The target is a methyltransferase domain-containing protein.

Target sequence: MDLPRQFLIREGDLRILNPFSPAKLADLGRVLKLTPGTTLVDFCSGRGEMLCTWARDYGITGVGVDISTTWVSEATQRATELGVSVEFRHGDAATFVSPDKSDIAACIGATWIGDGIEGTIKIIQRSLKPGGMLLIGEPYWRLDPPDQETVTACHMAAKDDLRDLPGLVAHFGDLGYDVVEMMLSNQDDWDRYEAAHWLNIRRWLDANPTDPLHAEMRAELDTAPVSHVRYQRDYLGWGVFALIER

Starting binder sequence: DYMTREEVKEEMKKLAEEAKKLGIDNINFDELLEFFEELNDEKLISKESAKRYMYYALRFPPWFFSR

Structure prediction before any mutation:
Amino acid sequence: MDLPRQFLIREGDLRILNPFSPAKLADLGRVLKLTPGTTLVDFCSGRGEMLCTWARDYGITGVGVDISTTWVSEATQRATELGVSVEFRHGDAATFVSPDKSDIAACIGATWIGDGIEGTIKIIQRSLKPGGMLLIGEPYWRLDPPDQETVTACHMAAKDDLRDLPGLVAHFGDLGYDVVEMMLSNQDDWDRYEAAHWLNIRRWLDANPTDPLHAEMRAELDTAPVSHVRYQRDYLGWGVFALIER
Amino acid sequence: DYMTREEVKEEMKKLAEEAKKLGIDNINFDELLEFFEELNDEKLISKESAKRYMYYALRFPPWFFSR
Repeated sequence: MDLPRQFLIREGDLRILNPFSPAKLADLGRVLKLTPGTTLVDFCSGRGEMLCTWARDYGITGVGVDISTTWVSEATQRATELGVSVEFRHGDAATFVSPDKSDIAACIGATWIGDGIEGTIKIIQRSLKPGGMLLIGEPYWRLDPPDQETVTACHMAAKDDLRDLPGLVAHFGDLGYDVVEMMLSNQDDWDRYEAAHWLNIRRWLDANPTDPLHAEMRAELDTAPVSHVRYQRDYLGWGVFALIER
Repeated sequence: DYMTREEVKEEMKKLAEEAKKLGIDNINFDELLEFFEELNDEKLISKESAKRYMYYALRFPPWFFSR
């Protein structure tokens, strides 16, 4: 089953579906000191780029789970293309438990599977070895939004839908975890991610002049770059946090 | 326990209307409905997960569709 066409148009052929660059994703693997044979389970693995490139570059092995058949198929093809030992499964990440416990359990940008961070940790820790590492990717307020217009432009209904960065880090501690690494998207990373969508939309518009979605996608591109620099670029943050239980 | 197609449609209509009251215009509702109907037909997600995922997909679509 394909995702809604508007999302497929924006995402195009992007391999990373978050505001990390390929270089930043590789750097995360490096600073985590991944070694050959490290095992990882990725909950909501998307197109599989983290598992596949970390397998290629650092020798990890692992399993990814996602509800999108399209993304699981693309991730599997990516693993084949790179010649790496990573498996992708179509299923519900919220109920998945790996029979072989892993060194690392990750949920990157998808803590909605557990209705927030605490519930997501409860889900993914079931697949984690004692003393293993959690990787959580999560948005936060980079700056306190001054009004509802800004909150809405950043895709939230209320300011309290996101924590700020100190609050997010404190929350991991309140749950009983040491934060042992943190890697954040900077504003340029956000620019690269958002602009990739703008370019994908423009190429699609040029290729599909009579599609019923043309007017809607045209209107989106007309406003998205200004909205980005007015609102999202300043106020939205995103990062990956490595956690070990106290 | 799994939702029927009728239950999925009714839940999604309710959630989309709630999101609209908050000023969140929907993406392609019909395509998203088809997505969840097929997942539930395949018995891939429990009723509890289905309701949660429909909520996030309709209320916080950029979050639900990022990875």

Every structure and every outcome below is a computed view of the interface from structure prediction, and none of it was measured at the bench.

## Round 1: I27S

With I27S, the binder likely ranked above the starting design, so the mutation was carried forward. Residue 27 sits in the binder's second helix. The isoleucine had packed against the target's P4 and F7; the serine gave up that greasy contact and hydrogen-bonded to the target's E216 instead. A small polar side chain probably suits this spot because an acidic residue is within reach, and isoleucine had nothing to offer it.

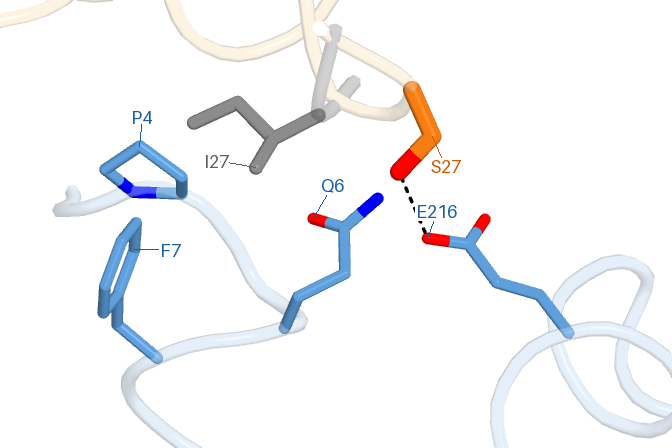
Close-up of I27S, with the old side chain in gray, the new one in orange and target residues P4, Q6, F7 and E216 in blue. Throughout, dashed lines are the polar contacts of just the one model drawn; a bond that most other predictions lack is treated as absent in the text.

## Round 2: N28L/L44I

The model suggested that N28L/L44I left affinity for the target higher than before, and both mutations were kept. On helix 2, N28 had only grazed P4, Q6 and F7, whereas L28 packed firmly on Q6 and F7. In the loop after that helix, I44 held on to the target's H90 and G91 but lost I67. Elsewhere, the binder's W63 gained contacts with H155, while S27 lost its bond to E216. The greasy leucine beside F7 is a plausible source of the gain, but the two mutations were never separated.

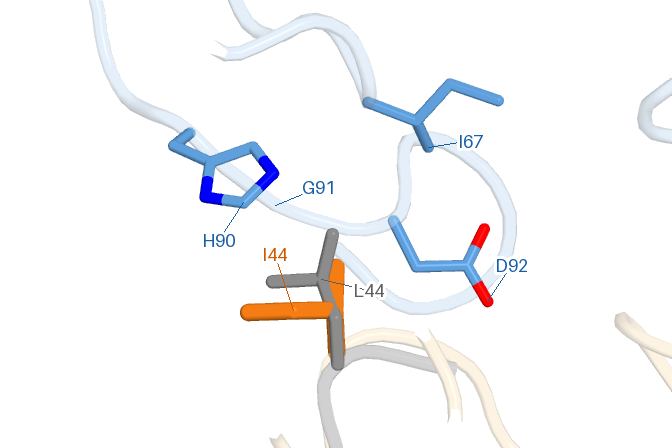
Close-up of L44I, with target residues I67, H90, G91 and D92.

## Round 3: E34L/F60Q

With E34L/F60Q introduced, the predicted affinity of the binder for the target held steady, and neither mutation was carried forward. Residue 34, on helix 2, had no lasting contact with the target as either glutamate or leucine. F60, in the loop before the last helix, had packed on the target's M156 and D161; Q60 made only passing contact with H155 and M156. Losing that aromatic surface carried no visible penalty, perhaps because the contact was peripheral, though a small effect from E34L could be hiding one.

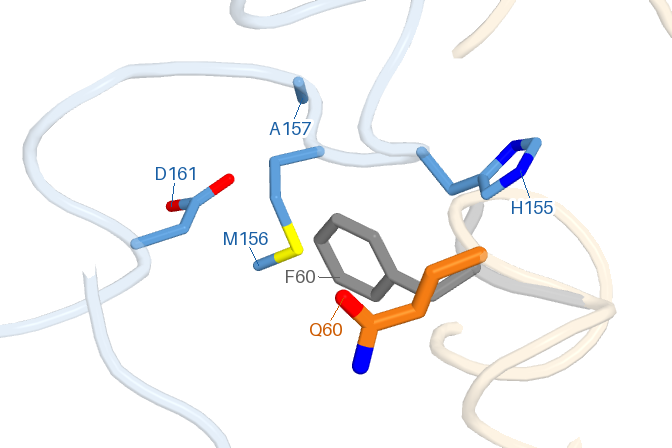
Close-up of F60Q, with target residues H155, M156, A157 and D161.

## Round 4: E34L/I45L

The E34L/I45L variant bound the target about equally, probably, and the best design so far stayed as it was. L34 again found no lasting partner. I45, in the loop between helices 2 and 3, had packed on the target's D92, and L45 did the same. The two side chains are equally greasy and similar in size, which likely explains why so little changed.

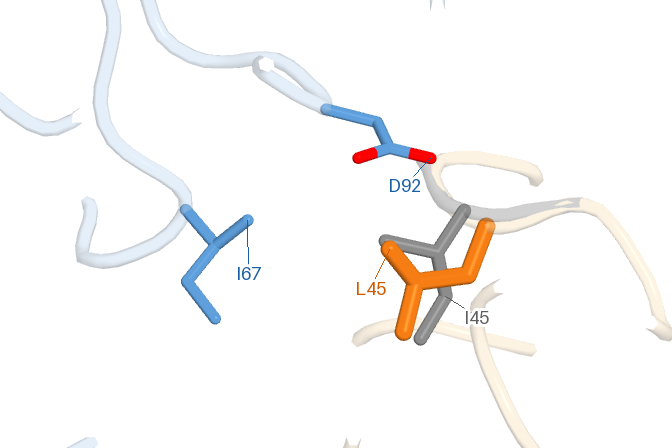
Close-up of I45L, with target residues I67 and D92.

## Round 5: R67N

Binding of the binder after R67N was predicted to be far worse than that of the best design so far, and the mutation was dropped. R67 is the binder's last residue. Its side chain had formed a salt bridge with the target's D66 and packed on C44, G46, W71 and W112, while its backbone bonded to L17 and N18. N67 found other partners, with hydrogen bonds to N18, D42, C44 and I108, but lost the salt bridge and both tryptophans. Asparagine is short and uncharged, so it probably could not replace what the arginine did there.

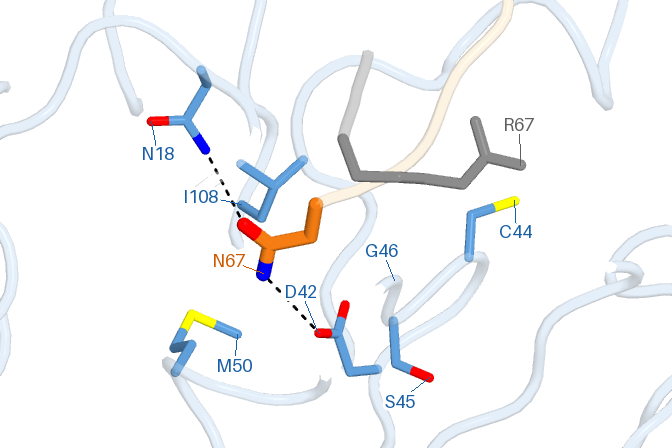
Close-up of R67N, with target residues N18, D42, C44, S45, G46, M50 and I108.

## Round 6: D1G/D25T

With D1G/D25T, the binder likely ranked above the best design so far, and both mutations were carried forward. Residue 1 had no lasting contact with the target before or after. D25, in the loop leading into helix 2, had none either, but T25 packed on the target's E216 and hydrogen-bonded to it. S27 also regained its bond to E216 and added one to Q6. Threonine is polar without being negative, so it likely sits more easily beside a glutamate than aspartate does. The contacts point to D25T, although D1G was not tested apart from it.

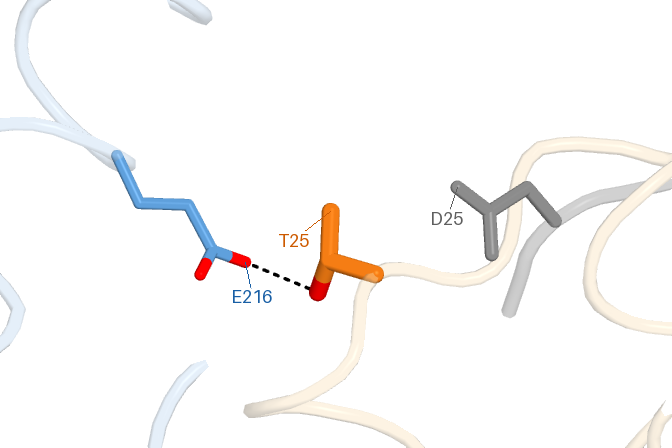
Close-up of D25T, with the old binder laid onto the new pose and target residue E216 shown.

## Round 7: L39A/R67E

The model suggested that L39A/R67E left affinity for the target far lower than before, and neither mutation was kept. On helix 2, L39 had packed on the target's M1 and I67, and A39 reached only M1. At the last residue, E67 merely brushed L17, C44, G46, I108 and W112, with the backbone bonds and the salt bridge to D66 gone. A negative side chain cannot pair with an acidic partner, which probably hurt, but the shortened residue 39 may have added to the loss.

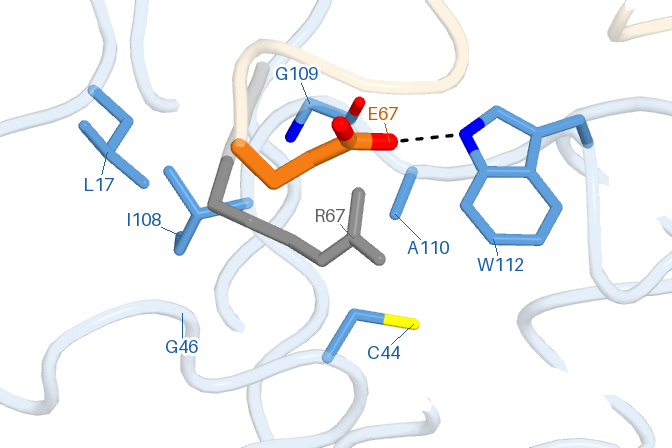
Close-up of R67E, with target residues L17, C44, G46, I108, G109, A110 and W112.

## Round 8: L22A/R67L

With L22A/R67L introduced, the predicted affinity of the binder for the target fell by a wide margin, and the best design so far was unchanged. L22, in the first helix, had packed on the target's A157; A22 touched nothing lastingly. L67 still packed on W71 and W112 but lost the salt bridge to D66 and the backbone bonds to L17 and N18. T25 also lost its contacts with E216. Grease against the tryptophans was apparently not enough without the charge, though L22A may share the blame.

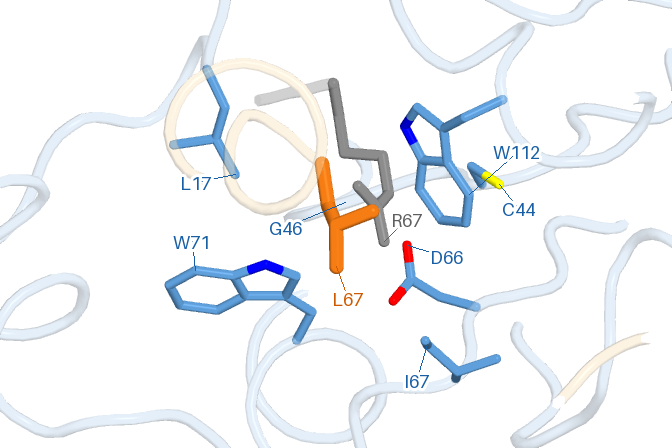
Close-up of R67L, with target residues L17, C44, G46, D66, I67, W71 and W112.

## Round 9: E42P/R67L

The E42P/R67L variant bound the target far worse, probably, and was not kept. E42, at the end of helix 2, had hydrogen-bonded to the target's H90 and packed on it; P42 made no lasting contact. This time L67 only skimmed L17, N18 and G109, and F35 lost its packing on P4 and I67. Proline's side chain has no polar group to replace the glutamate's bond, which may have contributed, but the shares of the two mutations cannot be told apart.

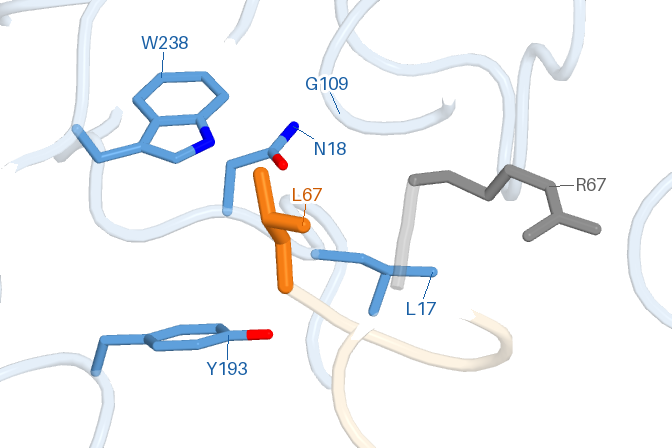
Close-up of R67L, with the old binder laid onto the new pose and target residues L17, N18, G109, Y193 and W238 shown.

## Round 10: E31K

Binding of the binder after E31K was predicted to be worse than that of the best design so far, and the mutation was dropped. E31, on helix 2, had packed on the target's P4 and R5, and its side chain had hydrogen-bonded to R5's backbone. K31 kept only P4. T25 also lost its contacts with E216. Lysine and R5 are both positive, so repulsion probably replaced an attraction.

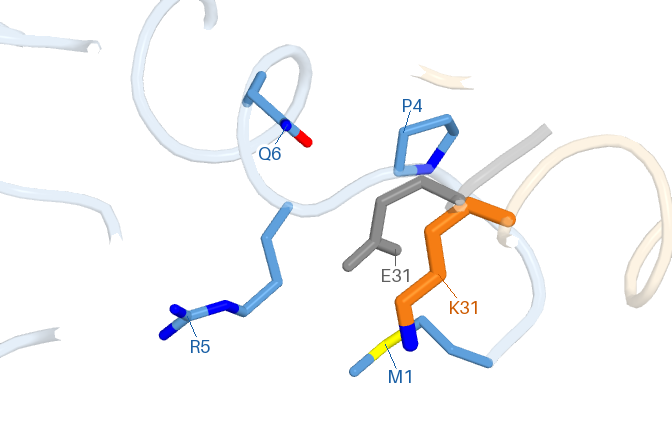
Close-up of E31K, with target residues M1, P4, R5 and Q6.

## Round 11: E38K/F64L

With E38K/F64L, the binder likely ranked below the best design so far, and both mutations were left out. Residue 38, on helix 2, packed on the target's M1 as either glutamate or lysine. F64, in the last helix, had packed on I67 and W112; L64 kept W112 alone. E42 also lost its bond to H90. The smaller, non-aromatic leucine probably covers less of this greasy patch, but the charge reversal at 38 cannot be cleared.

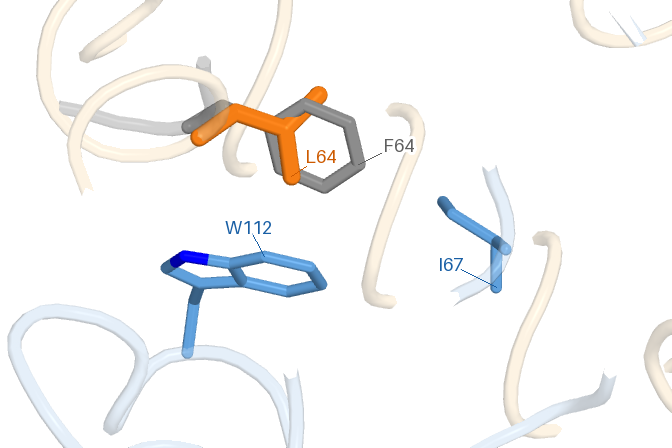
Close-up of F64L, with target residues I67 and W112.

## Round 12: F35L/F65Y

The model suggested that F35L/F65Y left affinity for the target lower than before, and neither was carried forward. On helix 2, F35 had packed on the target's M1, D2, L3, P4 and I67, and L35 lost the last two. In the final helix, Y65 kept F65's contacts with L3, P4 and F7 and added W71. The loss therefore fits the smaller side chain at 35 better than the tyrosine, though no variant isolated either.

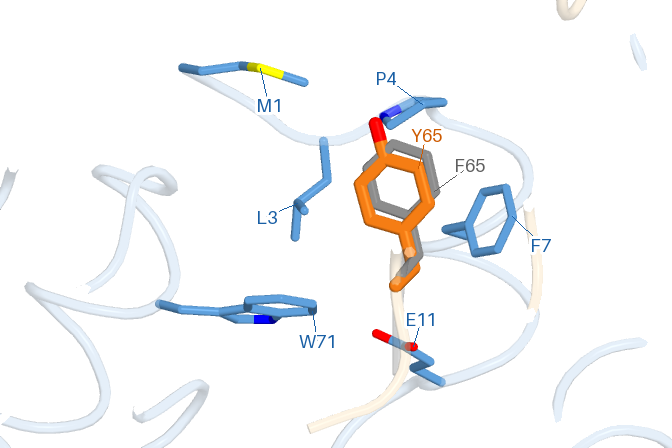
Close-up of F65Y, with target residues M1, L3, P4, F7, E11 and W71.

## Round 13: L39E/R67T

With L39E/R67T introduced, the predicted affinity of the binder for the target fell steeply, and the best design so far stood. E39 hydrogen-bonded to the target's H90 but lost the packing on M1 and I67 and sat near the like-charged D2. T67 kept the backbone bonds to L17 and N18, yet its side chain reached only C44. Those backbone bonds were evidently not sufficient in this pairing, probably because threonine has no charge to offer D66.

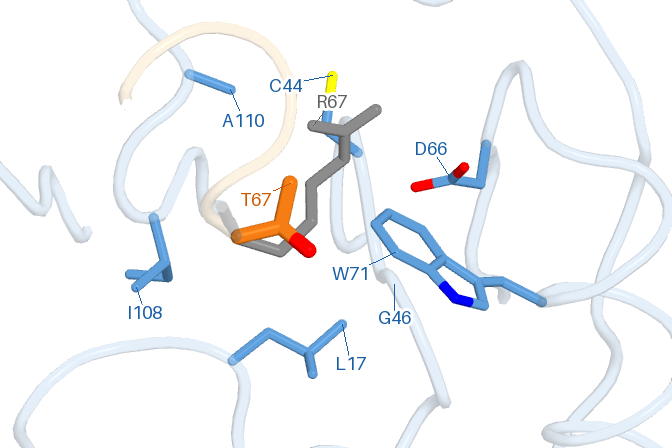
Close-up of R67T, with target residues L17, C44, G46, D66, W71, I108 and A110.

## Round 14: L28H

The L28H variant bound the target worse, probably, and was dropped. L28 had packed on the target's P4 and Q6, and H28 kept only P4. T25 lost its contacts with E216 as well, and F35 came away from P4. Histidine is more polar than leucine, so it likely gains less from packing here.

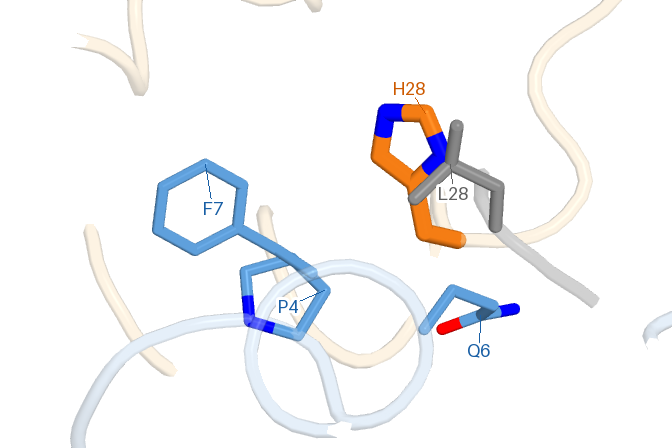
Close-up of L28H, with target residues P4, Q6 and F7.

## Round 15: I45V

Binding of the binder after I45V was predicted to be on par with that of the best design so far, which was left unchanged. V45 packed on the target's D92 just as I45 had. The slightly smaller greasy side chain probably fills the same role.

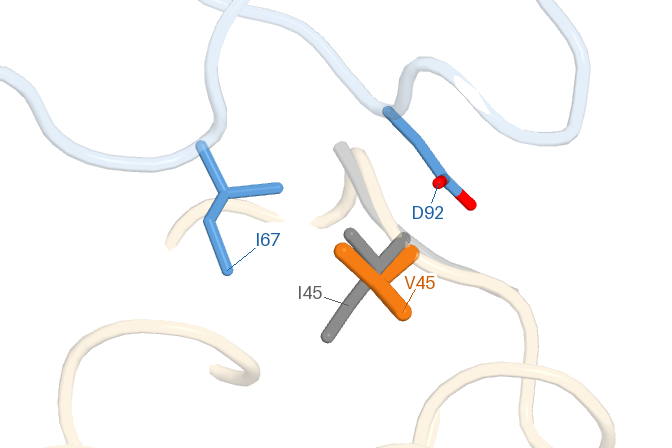
Close-up of I45V, with target residues I67 and D92.

## The final design

The overall best was the round 6 design, carrying D1G, D25T, I27S, N28L and L44I. It was predicted to bind far better than the starting design.

Final binder sequence: GYMTREEVKEEMKKLAEEAKKLGITNSLFDELLEFFEELNDEKIISKESAKRYMYYALRFPPWFFSR

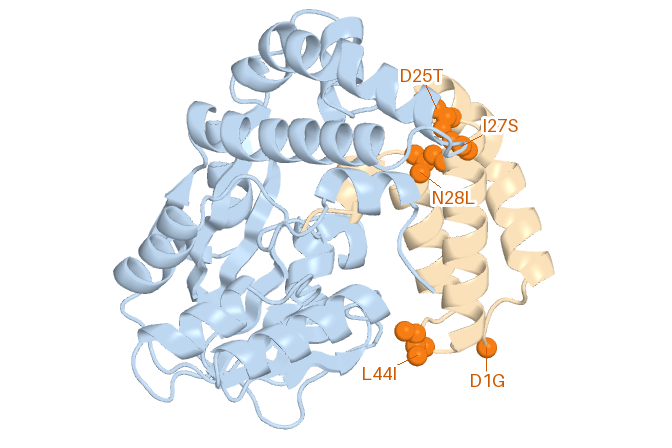
The whole final complex, with the target in pale blue, the binder in pale orange and the side chains that differ from the start as orange spheres.

## What this target wants from a binder

The predictions favor, above all, an arginine at the binder's last residue, where it can pair with D66 and lie against W71 and W112. Asparagine alone was far worse there, and glutamate, leucine and threonine were far worse in combination with other mutations.

Near E216, they favor small polar side chains at 25 and 27. Along the target's first residues, they favor leucine at 28 and a glutamate at 31 to hold R5; lysine at 31 is best avoided. Large greasy side chains at 35, 39 and 64 look worth keeping, with less certainty, since each was changed only alongside another mutation. The same doubt covers E42, which bonds to H90.

Position 45 accepts isoleucine, leucine or valine. Positions 34 and 60 also seem forgiving, so they are better places for changes made for other reasons than for seeking affinity.